Designing a minibinder for a C-type lysozyme inhibitor domain

The target is a C-type lysozyme inhibitor domain-containing protein from Alphaproteobacteria.

Target sequence: MFTRGLVFLSLALSTPALAATELADQATGAVYVLSDAVDGKVLLTSKADGGTDAYVLSQDTCYATHPIYGVGAWQAVDGGWRVMVQGTQILSFKGPAPLQNPACVPQ

Starting binder: QNNLSPIAMEQMDLVVKLFENGSFSEKEAYKIIEFVASKSYFSEEDKKEFKKIFEKRIEEVKKKQ

In silico complex, binder last:
């Protein structure tokens, strides 16, 4: 008689359950904070007291939208992820992207 | 009619949801909305309407909690 495995752990579906995650832009050292994901979207905001910056990252579209820059893109890259606006890398971070979409990579 | 930026409204929508689910405090939500309003190309009248809409949405969330 074999024990039936009723315990199922799906690690592949674990969202980043971390509340606020602090990240440093690799070029400037500026610190950003990631929100929890809601409806496939994450808010990326600067932490600095004298300056703020905000991007909405969207899983489905790969968009990184900014109130001034308009529509950019987030992309997974080797060893990290980045935000691109109009062909320019604006931000670059180490570690996993906050959202998962295989299409959200450099073309 | 107001002429509110769709991008800024999308950011407001996400901030309200983060407040509703407990990820943001009220103070954090207000701080980010002040930043979004300052960085959007709003007339002064549109900026006031944007903040007014946000305040209404925050108060409606608080009434339900």
């Amino acid at each position: 008689m074999f024990t039936r495995g009723l315990v199922f752990l799906s690690l592949a579906l674990s969202t980043p359950a971390l509340a606020a995650t602090e990240l440093a832009d690799q070029a400037t050292g500026a610190v950003y904070v990631l929100s929890d994901a809601v409806d496939g979207k994450v808010l990326l905001t600067s932490k600095a007291d004298g300056g703020t910056d905000a991007y909405v990252l969207s899983q489905d579209t790969c968009y990184a939208t900014h109130p001034i820059y308009g529509v950019g893109a987030w992309q997974a890259v080797d060893g990290g992820w980045r935000v691109m606006v109009q062909g320019t890398q604006i931000l670059s971070f180490k570690g996993p992207a906050p959202l998962q979409n295989p299409a959200c990579v450099p073309q | 009619q107001n002429n509110l930026s769709p991008i800024a409204m999308e950011q407001m929508d996400l901030v309200v949801k983060l407040f509703e689910n407990g990820s943001f405090s009220e103070k954090e939500a207000y701080k980010i909305i002040e930043f979004v309003a300052s960085k959007s190309y709003f007339s002064e009248e549109d900026k006031k309407e944007f903040k007014k809409i946000f305040e209404k949405r925050i108060e409606e969330v608080k009434k339900k909690q």

All structures and binding outcomes here are computed predictions, not measurements.

1. What does L18R do in the binder's first helix? It scores far below the starting design, which remains the running best. L18 rests against the target's S35, V38 and L43, whereas the arginine variant cannot be placed reliably. This largely nonpolar patch probably offers little to compensate a buried charge.

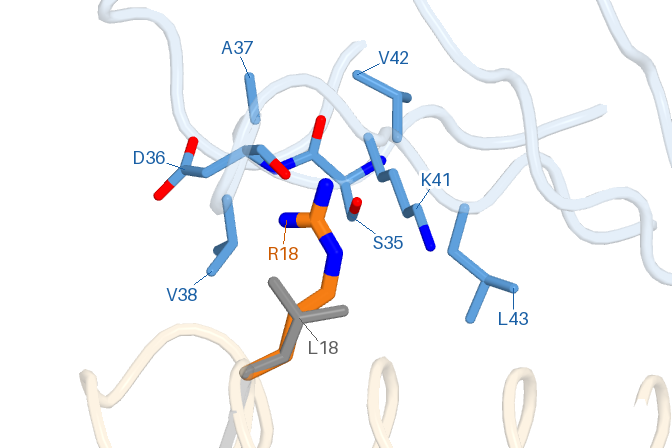
L18R laid onto the earlier pose near target S35, V38 and L43, with the old side chain gray, the new one orange and target residues blue. Each close-up shows one of several predicted models, with close polar atoms joined by dashes; some don't hold up in repeat predictions, and the text doesn't count them.

2. How does the smaller, uncharged L18N fare? It too scores far below the running best, and its placement is uncertain. Asparagine's polar amide is presumably a poor substitute for leucine's hydrocarbon against target V38 and L43, even without a charge.

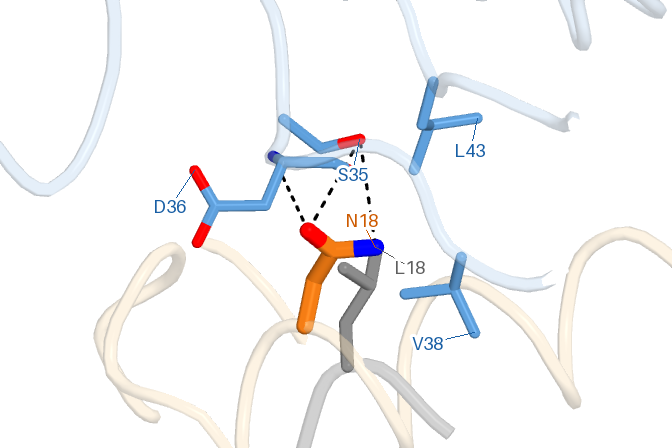
L18N with target S35, D36, V38 and L43.

3. What about K39Y, in the second helix? It scores about level with the running best and is not kept. Lysine touches target I68, and tyrosine reaches H66 and P67 as well, but binder F35 loses contact with target A54. A broader footprint need not be a better one.

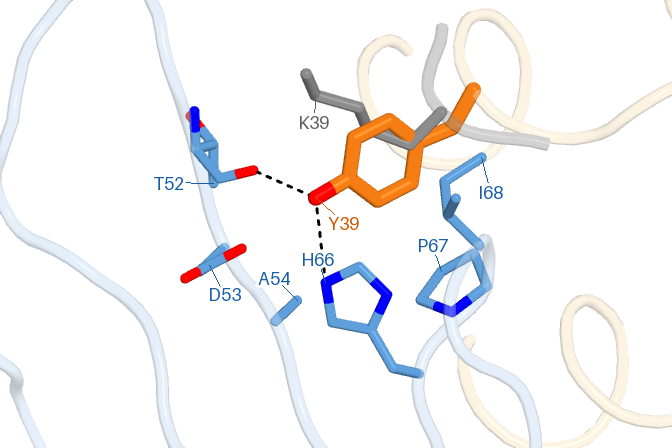
K39Y with target H66, P67 and I68.

4. What follows from L14P, in the first helix? It is predicted to weaken binding greatly. L14 nestles among target K41, V42, L43 and V56, and with proline no dependable binding position emerges. Proline is shorter and lacks the backbone NH a helix needs, so both packing and fold may suffer.

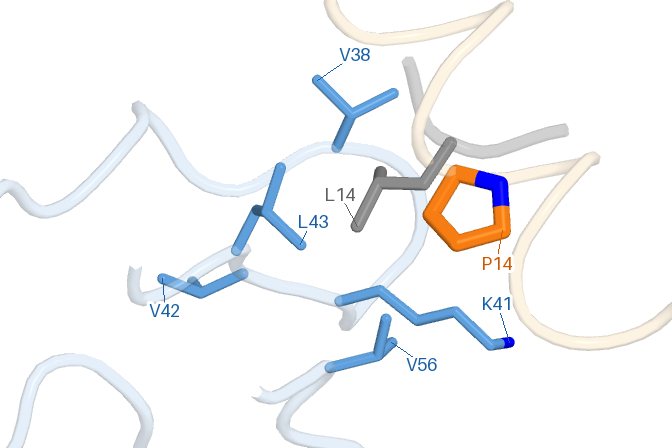
L14P with target K41, V42, L43 and V56.

5. How does N21K, further along that helix, compare? It is superior by the score and becomes the running best. Asparagine only grazes target V38, while lysine lies against it and hydrogen-bonds to the backbone of A37. Binder Q11 also gains a hydrogen bond to the target's T65 backbone. Lysine's extra reach plausibly lets it engage this loop.

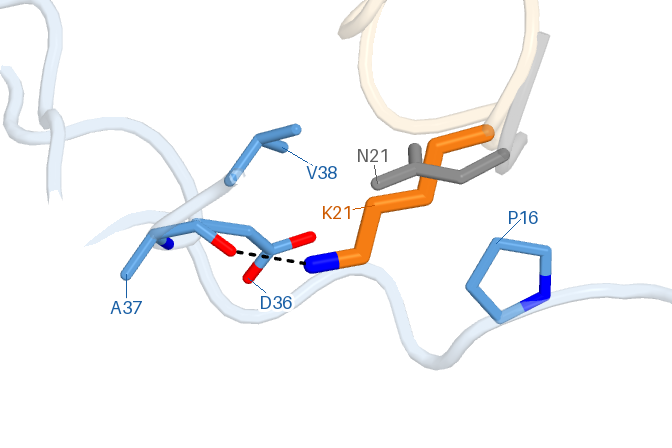
N21K with target D36, A37 and V38.

6. With K21 in place, what does L18H do? It scores far below the running best. Leucine now meets target D36 as well as S35, V38 and L43, but histidine leaves the binder without a reliable placement. Its flat, polar ring probably fits this patch poorly.

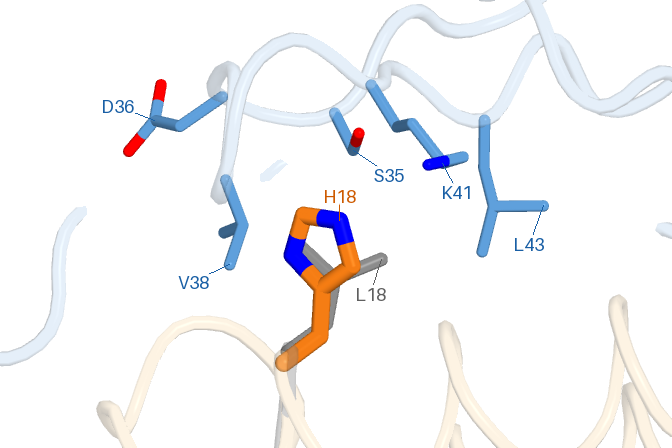
L18H with target S35, D36, V38 and L43.

7. What happens with K31S, in the second helix? It is predicted to weaken binding. Lysine just brushes target G50 and T52, and serine holds no lasting contact. Binder K21 also loses target V38, and binder K39 loses target P67. The short serine, which favors helices less, may shift how the binder sits.

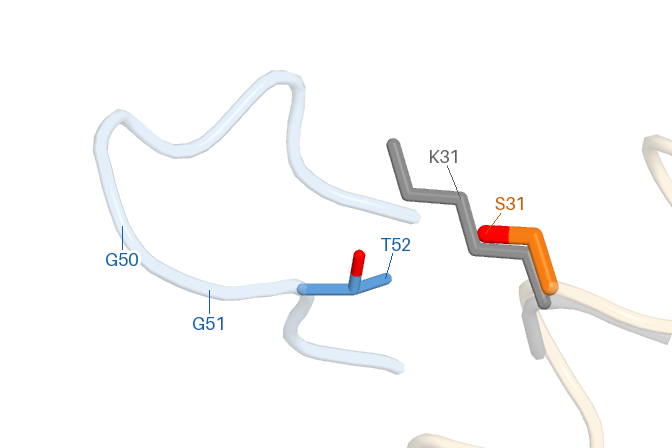
K31S with target G50, G51 and T52.

8. And K31Y, at the same position? It is far inferior by the score, with no trustworthy arrangement of the complex. Losing lysine's faint contacts with target G50 and T52 hardly explains this, though a rigid ring may be awkward at this edge.

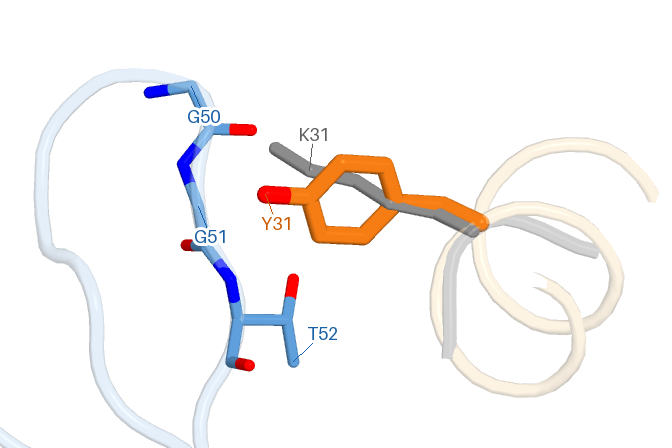
K31Y laid onto the earlier pose near target G50, G51 and T52.

9. Where does K31R land? It scores about the same as the running best, so K31 stays. Arginine makes no persistent target contact, and binder Q11 loses its hydrogen bond to the target's T65 backbone. Together, these three trials suggest that a long, positive side chain suits position 31, for reasons the contacts leave unclear.

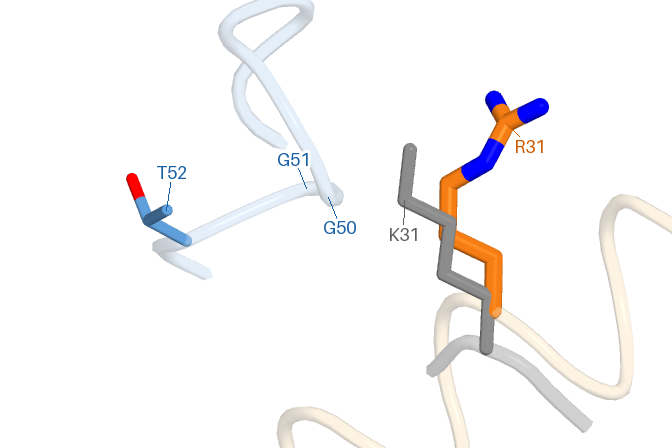
K31R with target G50, G51 and T52.

10. What comes of L18K? It is predicted to weaken binding sharply. Leucine's contacts with target S35, D36, V38 and L43 give way to an uncertain placement. Although D36 is a possible partner for a positive charge, all four polar or charged replacements fare badly, pointing to a need for nonpolar packing.

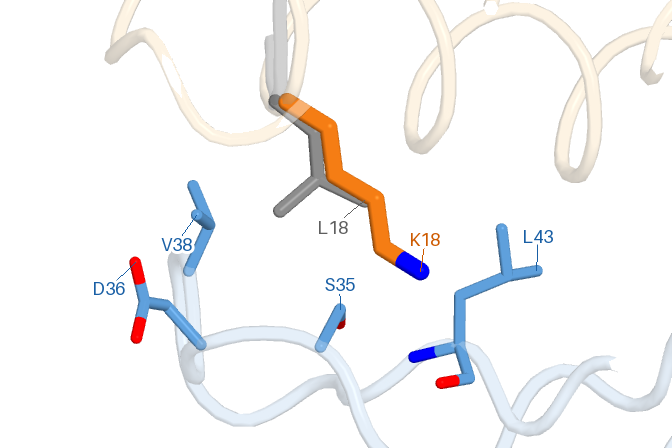
L18K laid onto the earlier pose near target S35, D36, V38 and L43.

11. What is the effect of I53L, in the third helix? It scores above the running best and is carried forward with N21K. Neither side chain touches the target steadily. Elsewhere, binder E10 gains contact with target V56 and binder L14 with target V42, while binder Q11 loses its bond to the target's T65 backbone. The benefit seems indirect, perhaps through adjusted packing between the binder's helices.

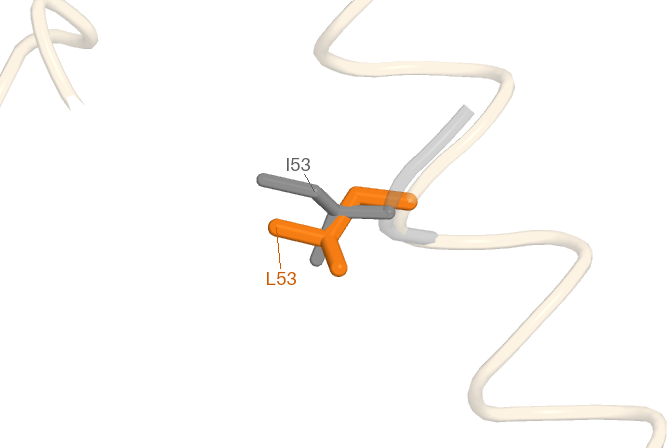
I53L, with no target residue close enough to be drawn.

12. How does K39I perform? Predicted binding is essentially unchanged, and the edit is dropped. Isoleucine touches target P67 in addition to lysine's partner I68, but binder L18 loses target L43. Charged, aromatic and branched side chains score alike here, perhaps because each offers some hydrocarbon to I68.

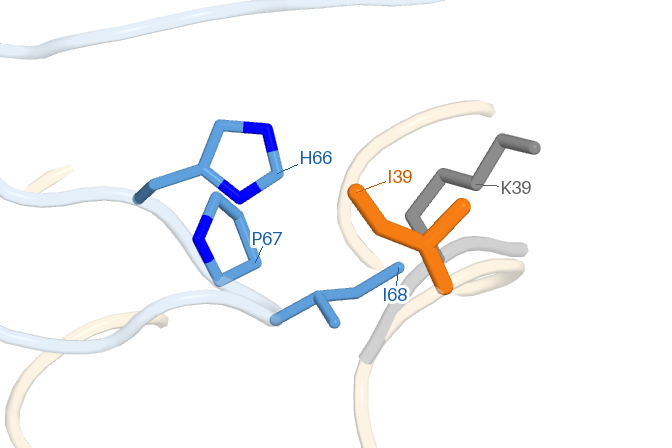
K39I with target H66, P67 and I68.

13. What does L14N bring? It is far inferior to the running best by the score. The variant has no convincing placement to replace leucine's seat among target K41, V42, L43 and V56. Asparagine keeps the backbone NH that proline lacks, so lost hydrophobic bulk is a plausible common cause, although neither residue favors a helix.

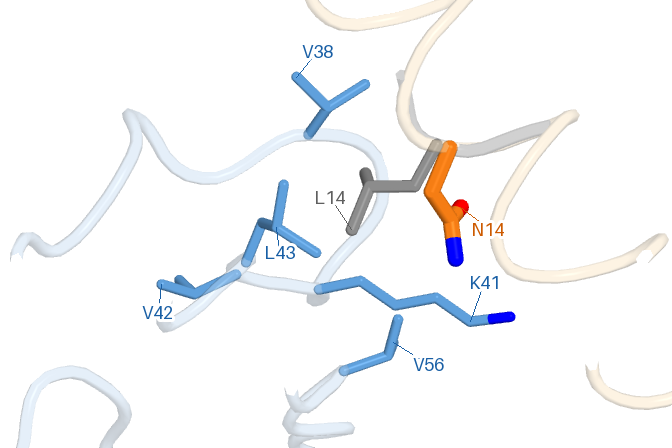
L14N laid onto the earlier pose near target K41, V42, L43 and V56.

14. How about E10Y, one helical turn earlier? It scores far below the running best. Glutamate forms a salt bridge with target K41, hydrogen-bonds to T65 and touches V56, whereas the tyrosine variant cannot be positioned with confidence. A bulky, neutral ring cannot supply that charge pairing, which likely matters.

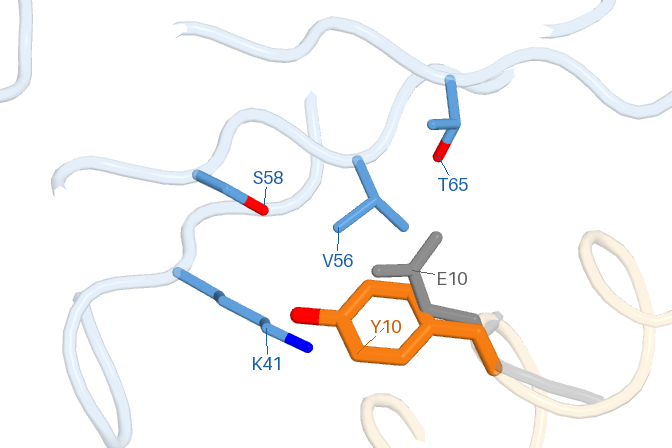
E10Y laid onto the earlier pose near target K41, V56 and T65.

15. What does the neighboring edit Q11H do? It is predicted to strengthen binding greatly and joins N21K/I53L in the running best. Glutamine hydrogen-bonds to the target's A54 backbone and touches V56 and P67. Histidine bonds to the backbones of both A54 and T65 and fits against A54, V56, T65 and H66, giving up P67. Its rigid ring, with two nitrogens, appears to bridge two target strands while filling the space between them.

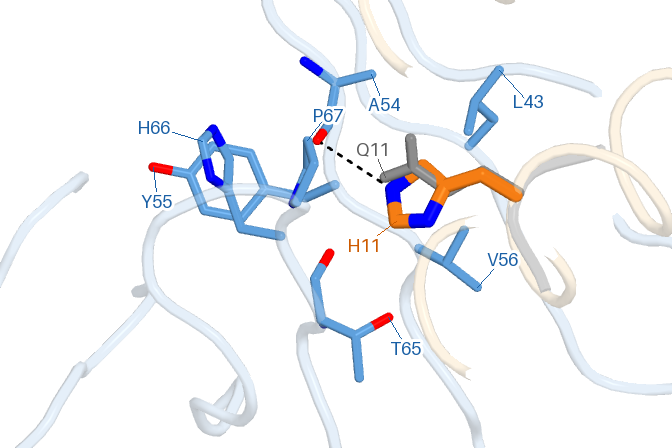
Q11H with target A54, V56, T65 and H66.

16. What results from K17Y, in the first helix? It scores below the running best and is discarded. Tyrosine keeps lysine's contact with target V38 but forfeits the salt bridge to D39. Binder L14 trades target K41 for V38, and binder L18 loses target D36 and V38. Both the missing charge pair and the disturbed packing may contribute.

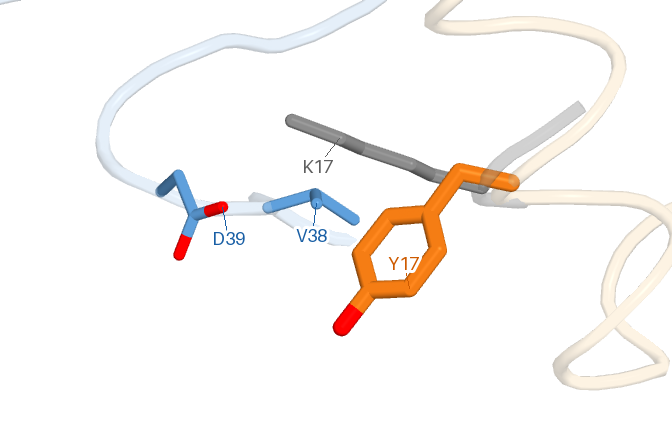
K17Y with target V38 and D39.

The best design overall is Q11H/N21K/I53L, which scores far above the start and has a confidently predicted interface.

Final binder: QNNLSPIAMEHMDLVVKLFEKGSFSEKEAYKIIEFVASKSYFSEEDKKEFKKLFEKRIEEVKKKQ

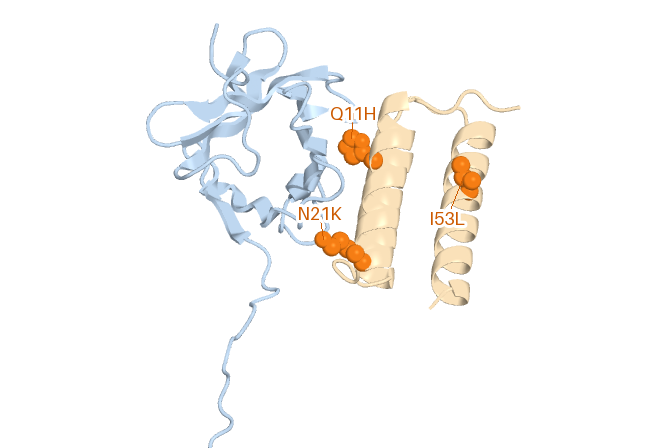
The final complex, with the target pale blue, the binder pale orange and the side chains changed from the start as orange spheres.

The predictions favor a first helix with a nonpolar center and well-matched polar flanks. Binder L14 and L18 cover the target surface around V38, V42, L43 and V56. Beside them, histidine at 11 bonds to the target's A54 and T65 backbones, glutamate at 10 pairs with target K41, and lysine at 17 pairs with target D39. Binder I7, S23, F24, I32 and F35 add contacts, but none is tested.

At the margins, the predictions favor lysine over asparagine at binder position 21, although its contacts do not persist in the final interface, and leucine over isoleucine at 53. Position 31 accepts lysine or arginine, and 39 accepts lysine, tyrosine or isoleucine. They argue against polar or charged residues at 18, proline or asparagine at 14, serine or tyrosine at 31, and exchanging either salt bridge for tyrosine.